Client: The target is a DUF6894 domain-containing protein from Hyphomicrobiales.

Target sequence: MPRYYFNIDDGRRLLRDEDGTEFATEEAMRADASRLLPEIARDEIRGEGTRELSLAVRDEAGRDVFAARLAFTAEGPAPSDPSG

Starting minibinder: MRRRRRRRRLRLVLTISDGGEVVGVVRLIREKDDDDLDEVEFEELRRDAFDEIIELVEEYLER

Predicted structure:
Amino acid sequence: MPRYYFNIDDGRRLLRDEDGTEFATEEAMRADASRLLPEIARDEIRGEGTRELSLAVRDEAGRDVFAARLAFTAEGPAPSDPSG
Amino acid sequence: MRRRRRRRRLRLVLTISDGGEVVGVVRLIREKDDDDLDEVEFEELRRDAFDEIIELVEEYLER
């Protein structure tokens, strides 16, 4: 079974995957990988500001086979007329 | 009722690349007047936006 390594960068540190995960097919890997960043963000991003998550997936030969980037910005009220 | 110019915005951009080429971009923008938005409503808006992104990804995968 092919094994893939999921490396996630959350803007503060790179989380290296040294163990890897086996998938029955490349298609199964891509399905999981495509949902990963939005699922992480839903659970972990809070408040206002800008966040970015990055995913890089490599195979056993070290080749980049999939990548994703999720950028999120939450802004408060537009400053067109400050409360007086 | 009075007109207001105050708004809150959420912007999400998910970019998916396969073999070094961008194969998908999902962009979601939500806007809401800020007058009555509390923390619970803001969290709901944020969670709804991410759930929508996940649904769009699921539709893409089923193609």

Consultant: The structures and binding effects discussed here are predictions, not measurements.

Client: Round one is T15Q/S17I/E58F. Binder strand residues Thr15 and Ser17 make backbone hydrogen bonds with target Arg69 and Ala67, while helical Glu58 salt-bridges target Arg35. Is the variant predicted to bind more poorly?

Consultant: No, equivalently, so the start remains the parent. Gln15 adds a hydrogen bond to target Arg69 and Ile17 covers more of that strand, perhaps offsetting lost salt bridges to target Arg35 and Arg30.

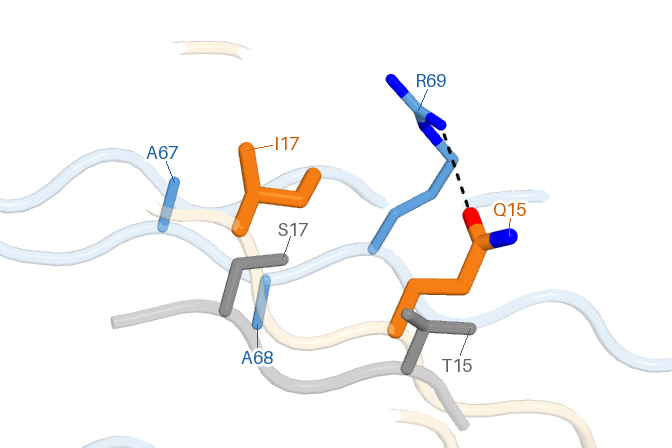
S17I/T15Q beside target Ala67, Ala68 and Arg69, with old side chains gray, new ones orange and target residues blue. Only one of the repeated predictions is pictured each time, with dashes for its possible hydrogen bonds; some don't hold up in repeat predictions, and the text doesn't count them.

Client: In R7A/L12M/D34L, the binder's Arg7 grazes target Gly76, Leu12 rests against target Phe72, and Asp34 meets target Pro77. Predicted gain, loss or no change?

Consultant: No change, and the parent stays. Met12 still reaches target Phe72, suggesting either flexible hydrophobic side chain fits, while Leu34 loses contact.

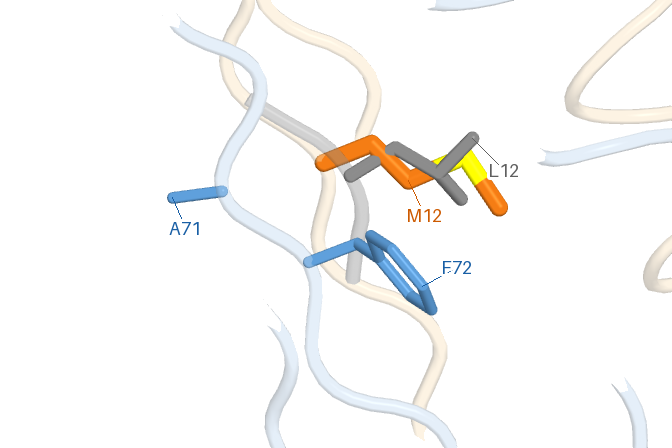
L12M beside target Ala71 and Phe72.

Client: S17Y/F42Y replaces the binder's Ser17, opposite target Ala67, and helical Phe42, against target Ala74. Does it do anything to predicted binding?

Consultant: Yes, it strengthens it, giving a new parent. Tyr17 keeps serine's contacts, and Tyr42 hydrogen-bonds to the backbone of target Gly47. The added hydroxyl may explain this, though neither swap is isolated.

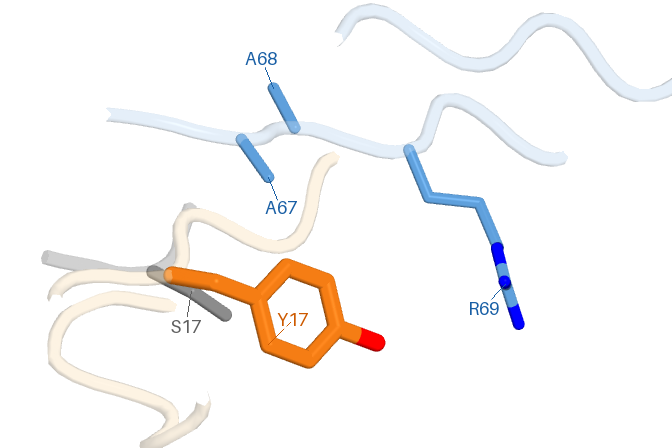
S17Y beside target Ala67, Ala68 and Arg69.

Client: On the binder's helix, Ile54 touches target Pro38 and Glu39, and Leu61 touches target Ala31 and Ser34; Arg63 has no partner. Would I54N/L61S/R63I make modelled binding worse or better?

Consultant: Worse, so it is dropped. Asn54 and Ser61 only skim the target helix, and binder Leu14 loses target Pro38. Trading two hydrophobic side chains for polar ones probably loosens this face.

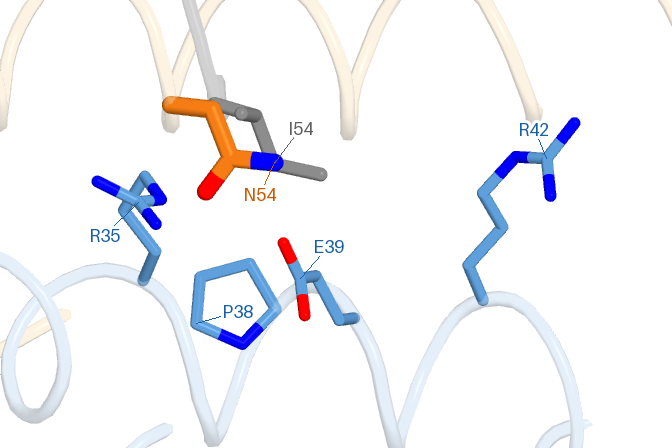
I54N beside target Arg35, Pro38, Glu39 and Arg42.

Client: E43R/F50Y alters the binder's Glu43, which brushes target Arg46 and Gly47, and Phe50, nestled against target Ala41, Arg42 and Phe72. Is this a poorer binder in the predictions?

Consultant: Yes, poorer, and the parent stands. Tyr50 loses target Phe72, and Arg43 makes no lasting contact. A hydroxyl may suit that hydrophobic site badly, or the new positive charge may be unwelcome near target Arg46.

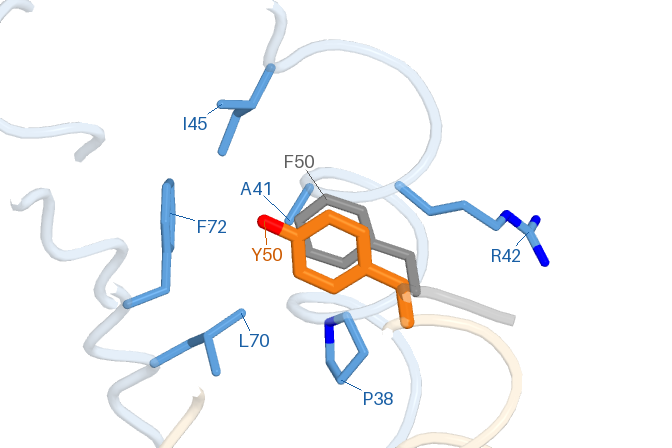
F50Y among target Ala41, Arg42 and Phe72.

Client: With R3N/L10I/L37I, only the binder's Leu10 starts in contact, against target Phe72 and Ala74; the others sit in loops. Computed gain, loss or no change?

Consultant: Gain, and all three carry forward. Ile10 keeps both partners, and binder Phe50 picks up target Ile45. Isoleucine's branched side chain favors strands, which may help, but the contacts offer no clear explanation.

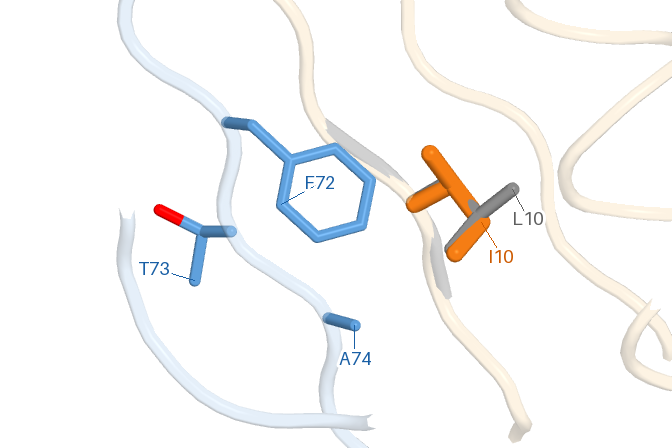
L10I beside target Phe72, Thr73 and Ala74.

Client: Next is T15E/R46K. Binder Thr15 pairs with target Arg69, and the binder's helical Arg46 hydrogen-bonds to the backbone of target Arg42 and Ile45. Is predicted binding affected at all?

Consultant: Yes, it weakens, so both are discarded. Glu15 keeps the pairing without gaining a salt bridge. Lys46 shifts to target Gly47 and Phe72, and binder Tyr42 loses its hydrogen bond. Lysine probably cannot reproduce arginine's spread of hydrogen-bond donors.

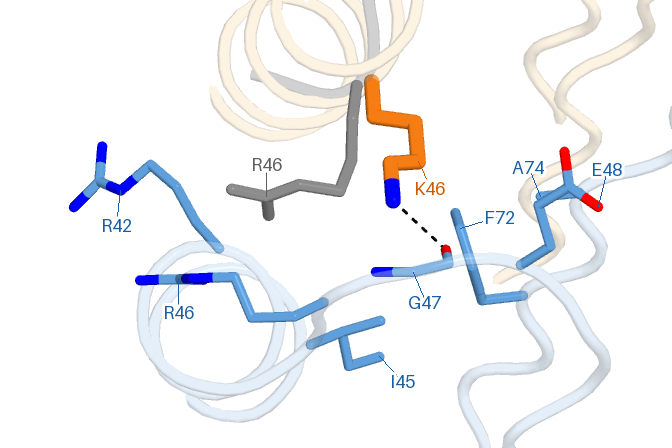
R46K near target Arg42, Ile45, Gly47 and Phe72.

Client: The binder's Arg8 salt-bridges target Glu48 and touches target Pro77, Arg47 is free, and Ile54 meets target Pro38, Glu39 and Arg42. Would R8L/R47N/I54N be expected to bind worse or better?

Consultant: Better, making it the parent. Leu8 and Asn54 touch only lightly, but Asn47 makes a backbone hydrogen bond with target Arg42, and binder Arg46 adds one to target Ala41. Shedding positive charge near the target's arginines may help. I54N also features in round four's predicted loss, so its own effect is unclear.

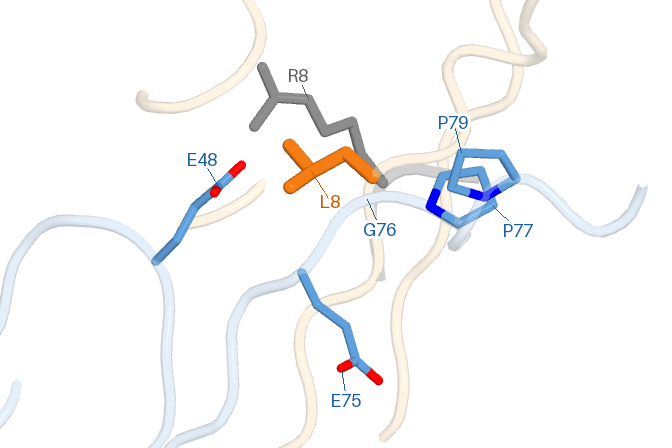
R8L near target Glu48, Gly76 and Pro77.

Client: D38T/R46K changes the binder's Asp38, a loop residue without partners, and Arg46, now bonded to the backbone of target Ala41, Arg42 and Ile45. Is it a poorer predicted binder?

Consultant: Yes, far poorer, and it is dropped. Thr38 just reaches target Ser80. Lys46 keeps two partners but loses target Ala41, and binder residues 10, 12 and 14 each shed a hydrophobic contact. Lysine again looks an incomplete substitute, though Thr38 may contribute.

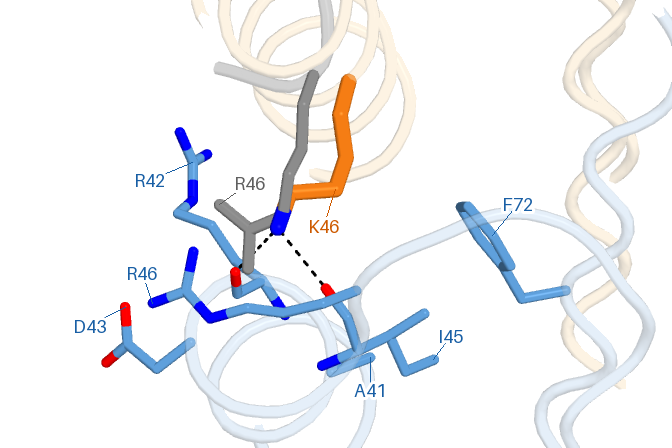
R46K near target Ala41, Arg42, Ile45 and Phe72.

Client: In R7H/E58I, the binder's Arg7 skims target Glu75 to Pro77, and Glu58 salt-bridges target Arg35. Gain, loss or no change in the model?

Consultant: No change, so the parent stays. His7 is equally peripheral and Ile58 loses contact, while binder Arg9 gains a salt bridge to target Glu75. As in round one, the Glu58 bridge appears dispensable.

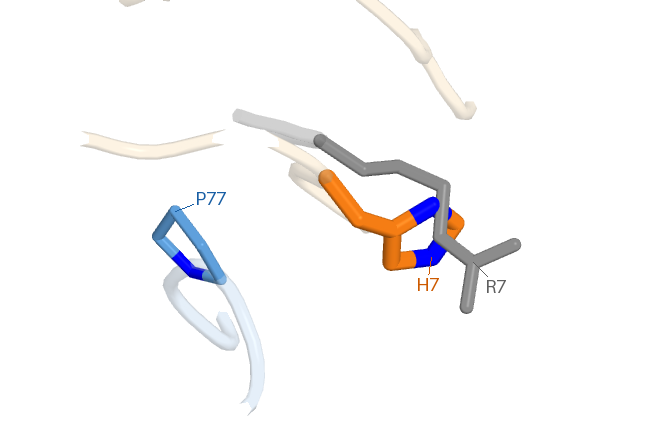
R7H beside target Pro77.

Client: R7E/R9K/L14V lies along the binder's first strand, where Arg7 skims the target, Arg9 pairs with target Glu75, and Leu14 touches target Leu37 and Leu70. Does it alter predicted binding?

Consultant: Yes, it weakens it greatly, and none is kept. Lys9 preserves the pairing, but Val14 loses target Leu37. Valine may be too short to fill the space between the target's helix and strand, and Glu7 brings negative charge near target Glu75.

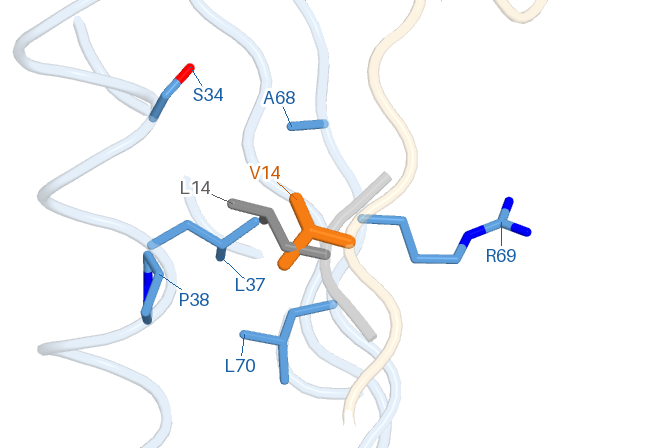
L14V near target Leu37, Pro38 and Leu70.

Client: The binder's Arg6 grazes target Pro77, while loop residues Gly19, Asp36 and Glu62 have no partners. Would R6F/G19R/D36K/E62R make computed binding worse or better?

Consultant: Better, and this becomes the parent. Phe6 lies against target Ala78 and Pro79, and binder Arg5 and Arg7 now pair with the backbone of target Ser80 and Ala78. At the strand's other end, Arg19 salt-bridges target Glu26 and touches target Val65. Lys36 and Arg62 contact nothing, so extending the interface at both ends is the likely reason.

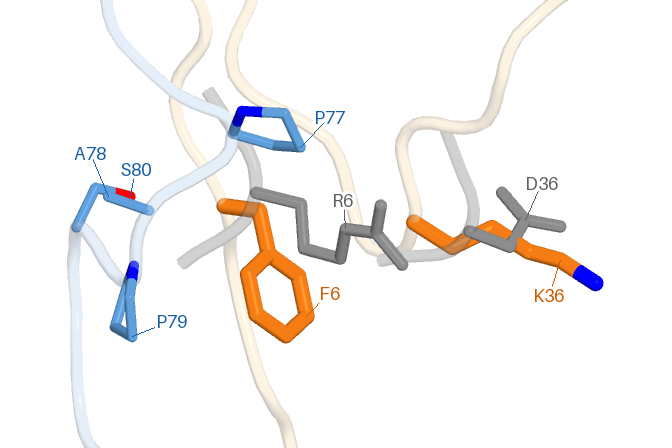
R6F/D36K near target Pro77, Ala78, Pro79 and Ser80.

Client: Consider F6Y/Y17L/F50Q/R63V. The binder's Phe6 covers target Ala78 and Pro79, Tyr17 meets target Ala67 and hydrogen-bonds to target Arg69, Phe50 contacts target Ala41, Arg42 and Phe72, and Arg63 is free. Is the variant predicted to be a poorer binder?

Consultant: Yes, much poorer, so it is discarded. Tyr6 shifts to target Pro77 and the extended pairing disappears. Leu17 loses target Arg69, and Gln50 retains only target Arg42. Losing hydrophobic contact at position 50 plausibly matters, but the causes cannot be separated.

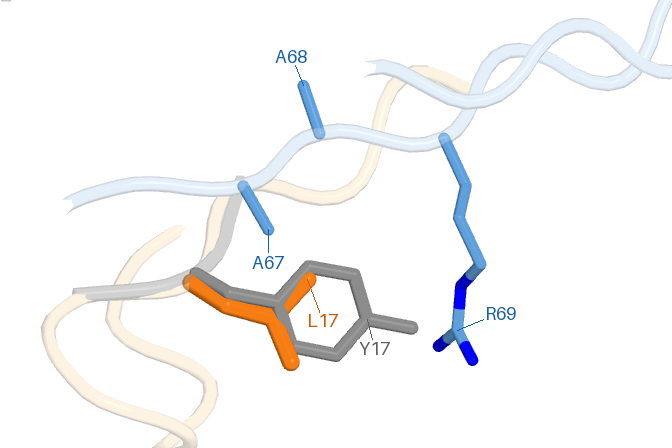
Y17L beside target Ala67, Ala68 and Arg69.

Client: For R4K/I16M, the binder's Arg4 is free in a loop, and Ile16 sits against target Phe66. Expected gain, loss or no change?

Consultant: No change, leaving the parent in place. Lys4 stays free, while Met16 keeps target Phe66 and also reaches target Ser34. Apparently either hydrophobic side chain serves.

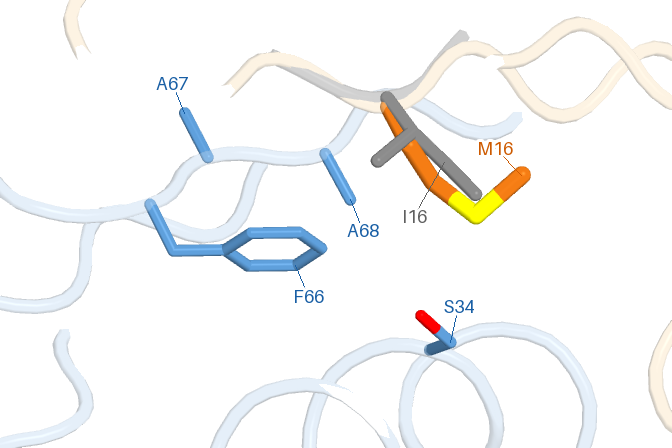
I16M near target Ser34 and Phe66.

Client: R7L/Y42A/R46V replaces the binder's Arg7, paired with target Ala78, Tyr42, bonded to target Gly47, and Arg46, bonded to target Ala41, Arg42 and Ile45. Does it do anything to modelled binding?

Consultant: Yes, it weakens it sharply, and the parent stands. Ala42 and Val46 lose contact, and the pairing with target Ala78 and Ser80 goes. Neither small side chain can donate hydrogen bonds, which probably releases the end of the target helix.

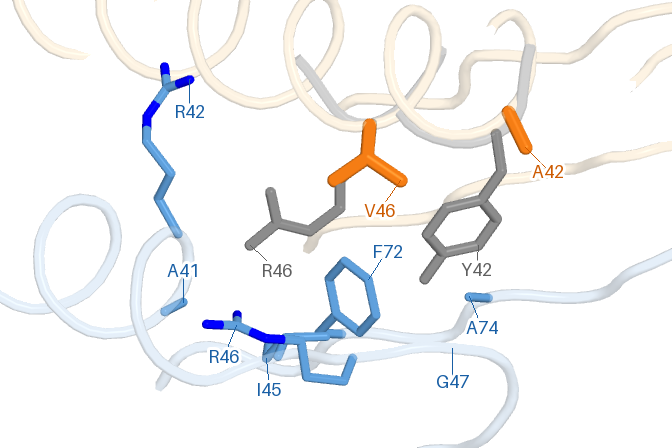
R46V/Y42A near target Ala41, Arg42, Ile45 and Gly47.

Client: R7S/R46M/L61M changes the same two binder arginines, plus Leu61, against target Ala31 and Arg35. Would predicted binding be worse or better?

Consultant: Far worse, so it is dropped. Met46 touches target Phe72 but forms no hydrogen bonds, Met61 moves to target Arg30, and Ser7 loses the pairing. Length alone seems insufficient at position 46.

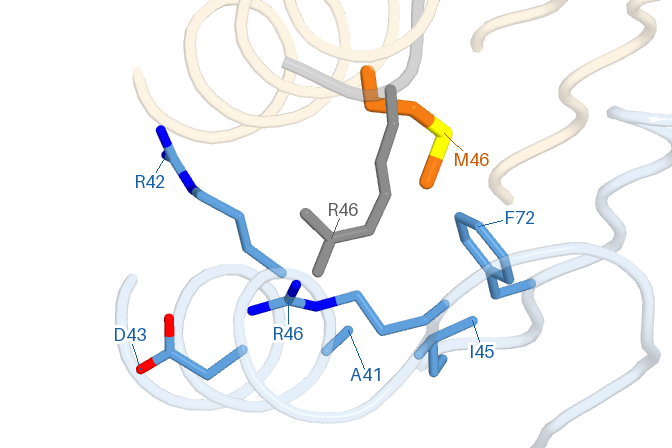
R46M near target Ala41, Arg42, Ile45 and Phe72.

Client: In R19Y/D33Q/R46I/I53Y, the binder's Arg19 salt-bridges target Glu26, Asp33 brushes target Ser80, Arg46 holds the target backbone, and Ile53 touches target Pro38. Is this a poorer predicted binder?

Consultant: Yes, by a wide margin, and it is not kept. Tyr19 hydrogen-bonds to target Glu26 and Val65, and Tyr53 adds target Leu70. But Ile46 only grazes target Ala74, and the extended pairing vanishes, which probably outweighs those additions.

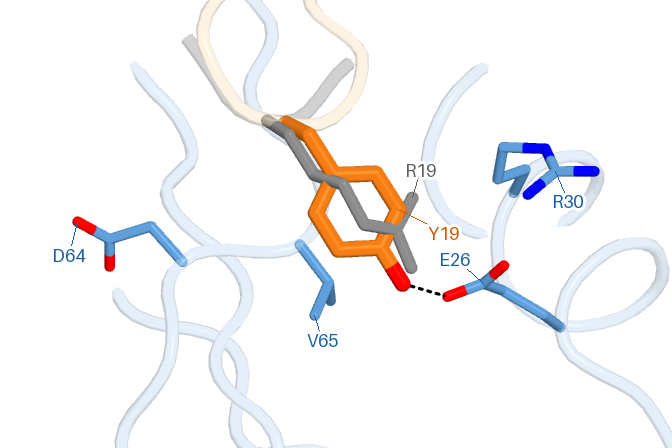
R19Y near target Glu26, Arg30 and Val65.

Client: Which design comes out best?

Consultant: Round twelve's, predicted to bind far better than the start, with a confidently modelled interface. It combines S17Y/F42Y, R3N/L10I/L37I, R8L/R47N/I54N and R6F/G19R/D36K/E62R.

Final sequence: MRNRRFRLRIRLVLTIYDRGEVVGVVRLIREKDDDKIDEVEYEELRNDAFDEINELVEEYLRR

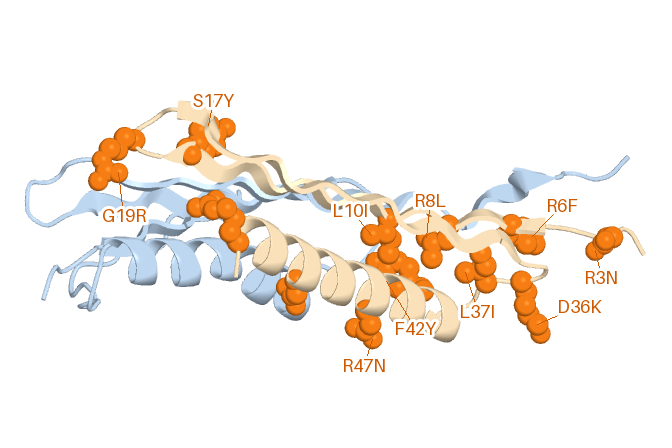
The final complex, with the target pale blue, the binder pale orange and side chains that differ from the start as orange spheres.

Client: What does this target want from a binder?

Consultant: The predictions favor a long strand, binder residues 5 to 17, paired with the target from Ser80 back to Ala67. Hydrophobic side chains at 10, 12, 14 and 16 cover target Phe72, Leu70 and Phe66, with methionine tolerated at 12 and 16. Phe6, Tyr17 and Arg19 appear to secure the ends.

On the binder's helix, they favor Tyr42 and Arg46 donating hydrogen bonds to the target backbone, Phe50 against target Phe72, and hydrophobic residues at 53, 57 and 61 along the target helix. Position 58 seems forgiving.

Above all, avoid replacing binder Arg46: every round that does so is predicted to lose, although always with other swaps. Be wary too of polar groups at 50, shortening Leu14 or Leu61, and anything that frays the extended strand pairing.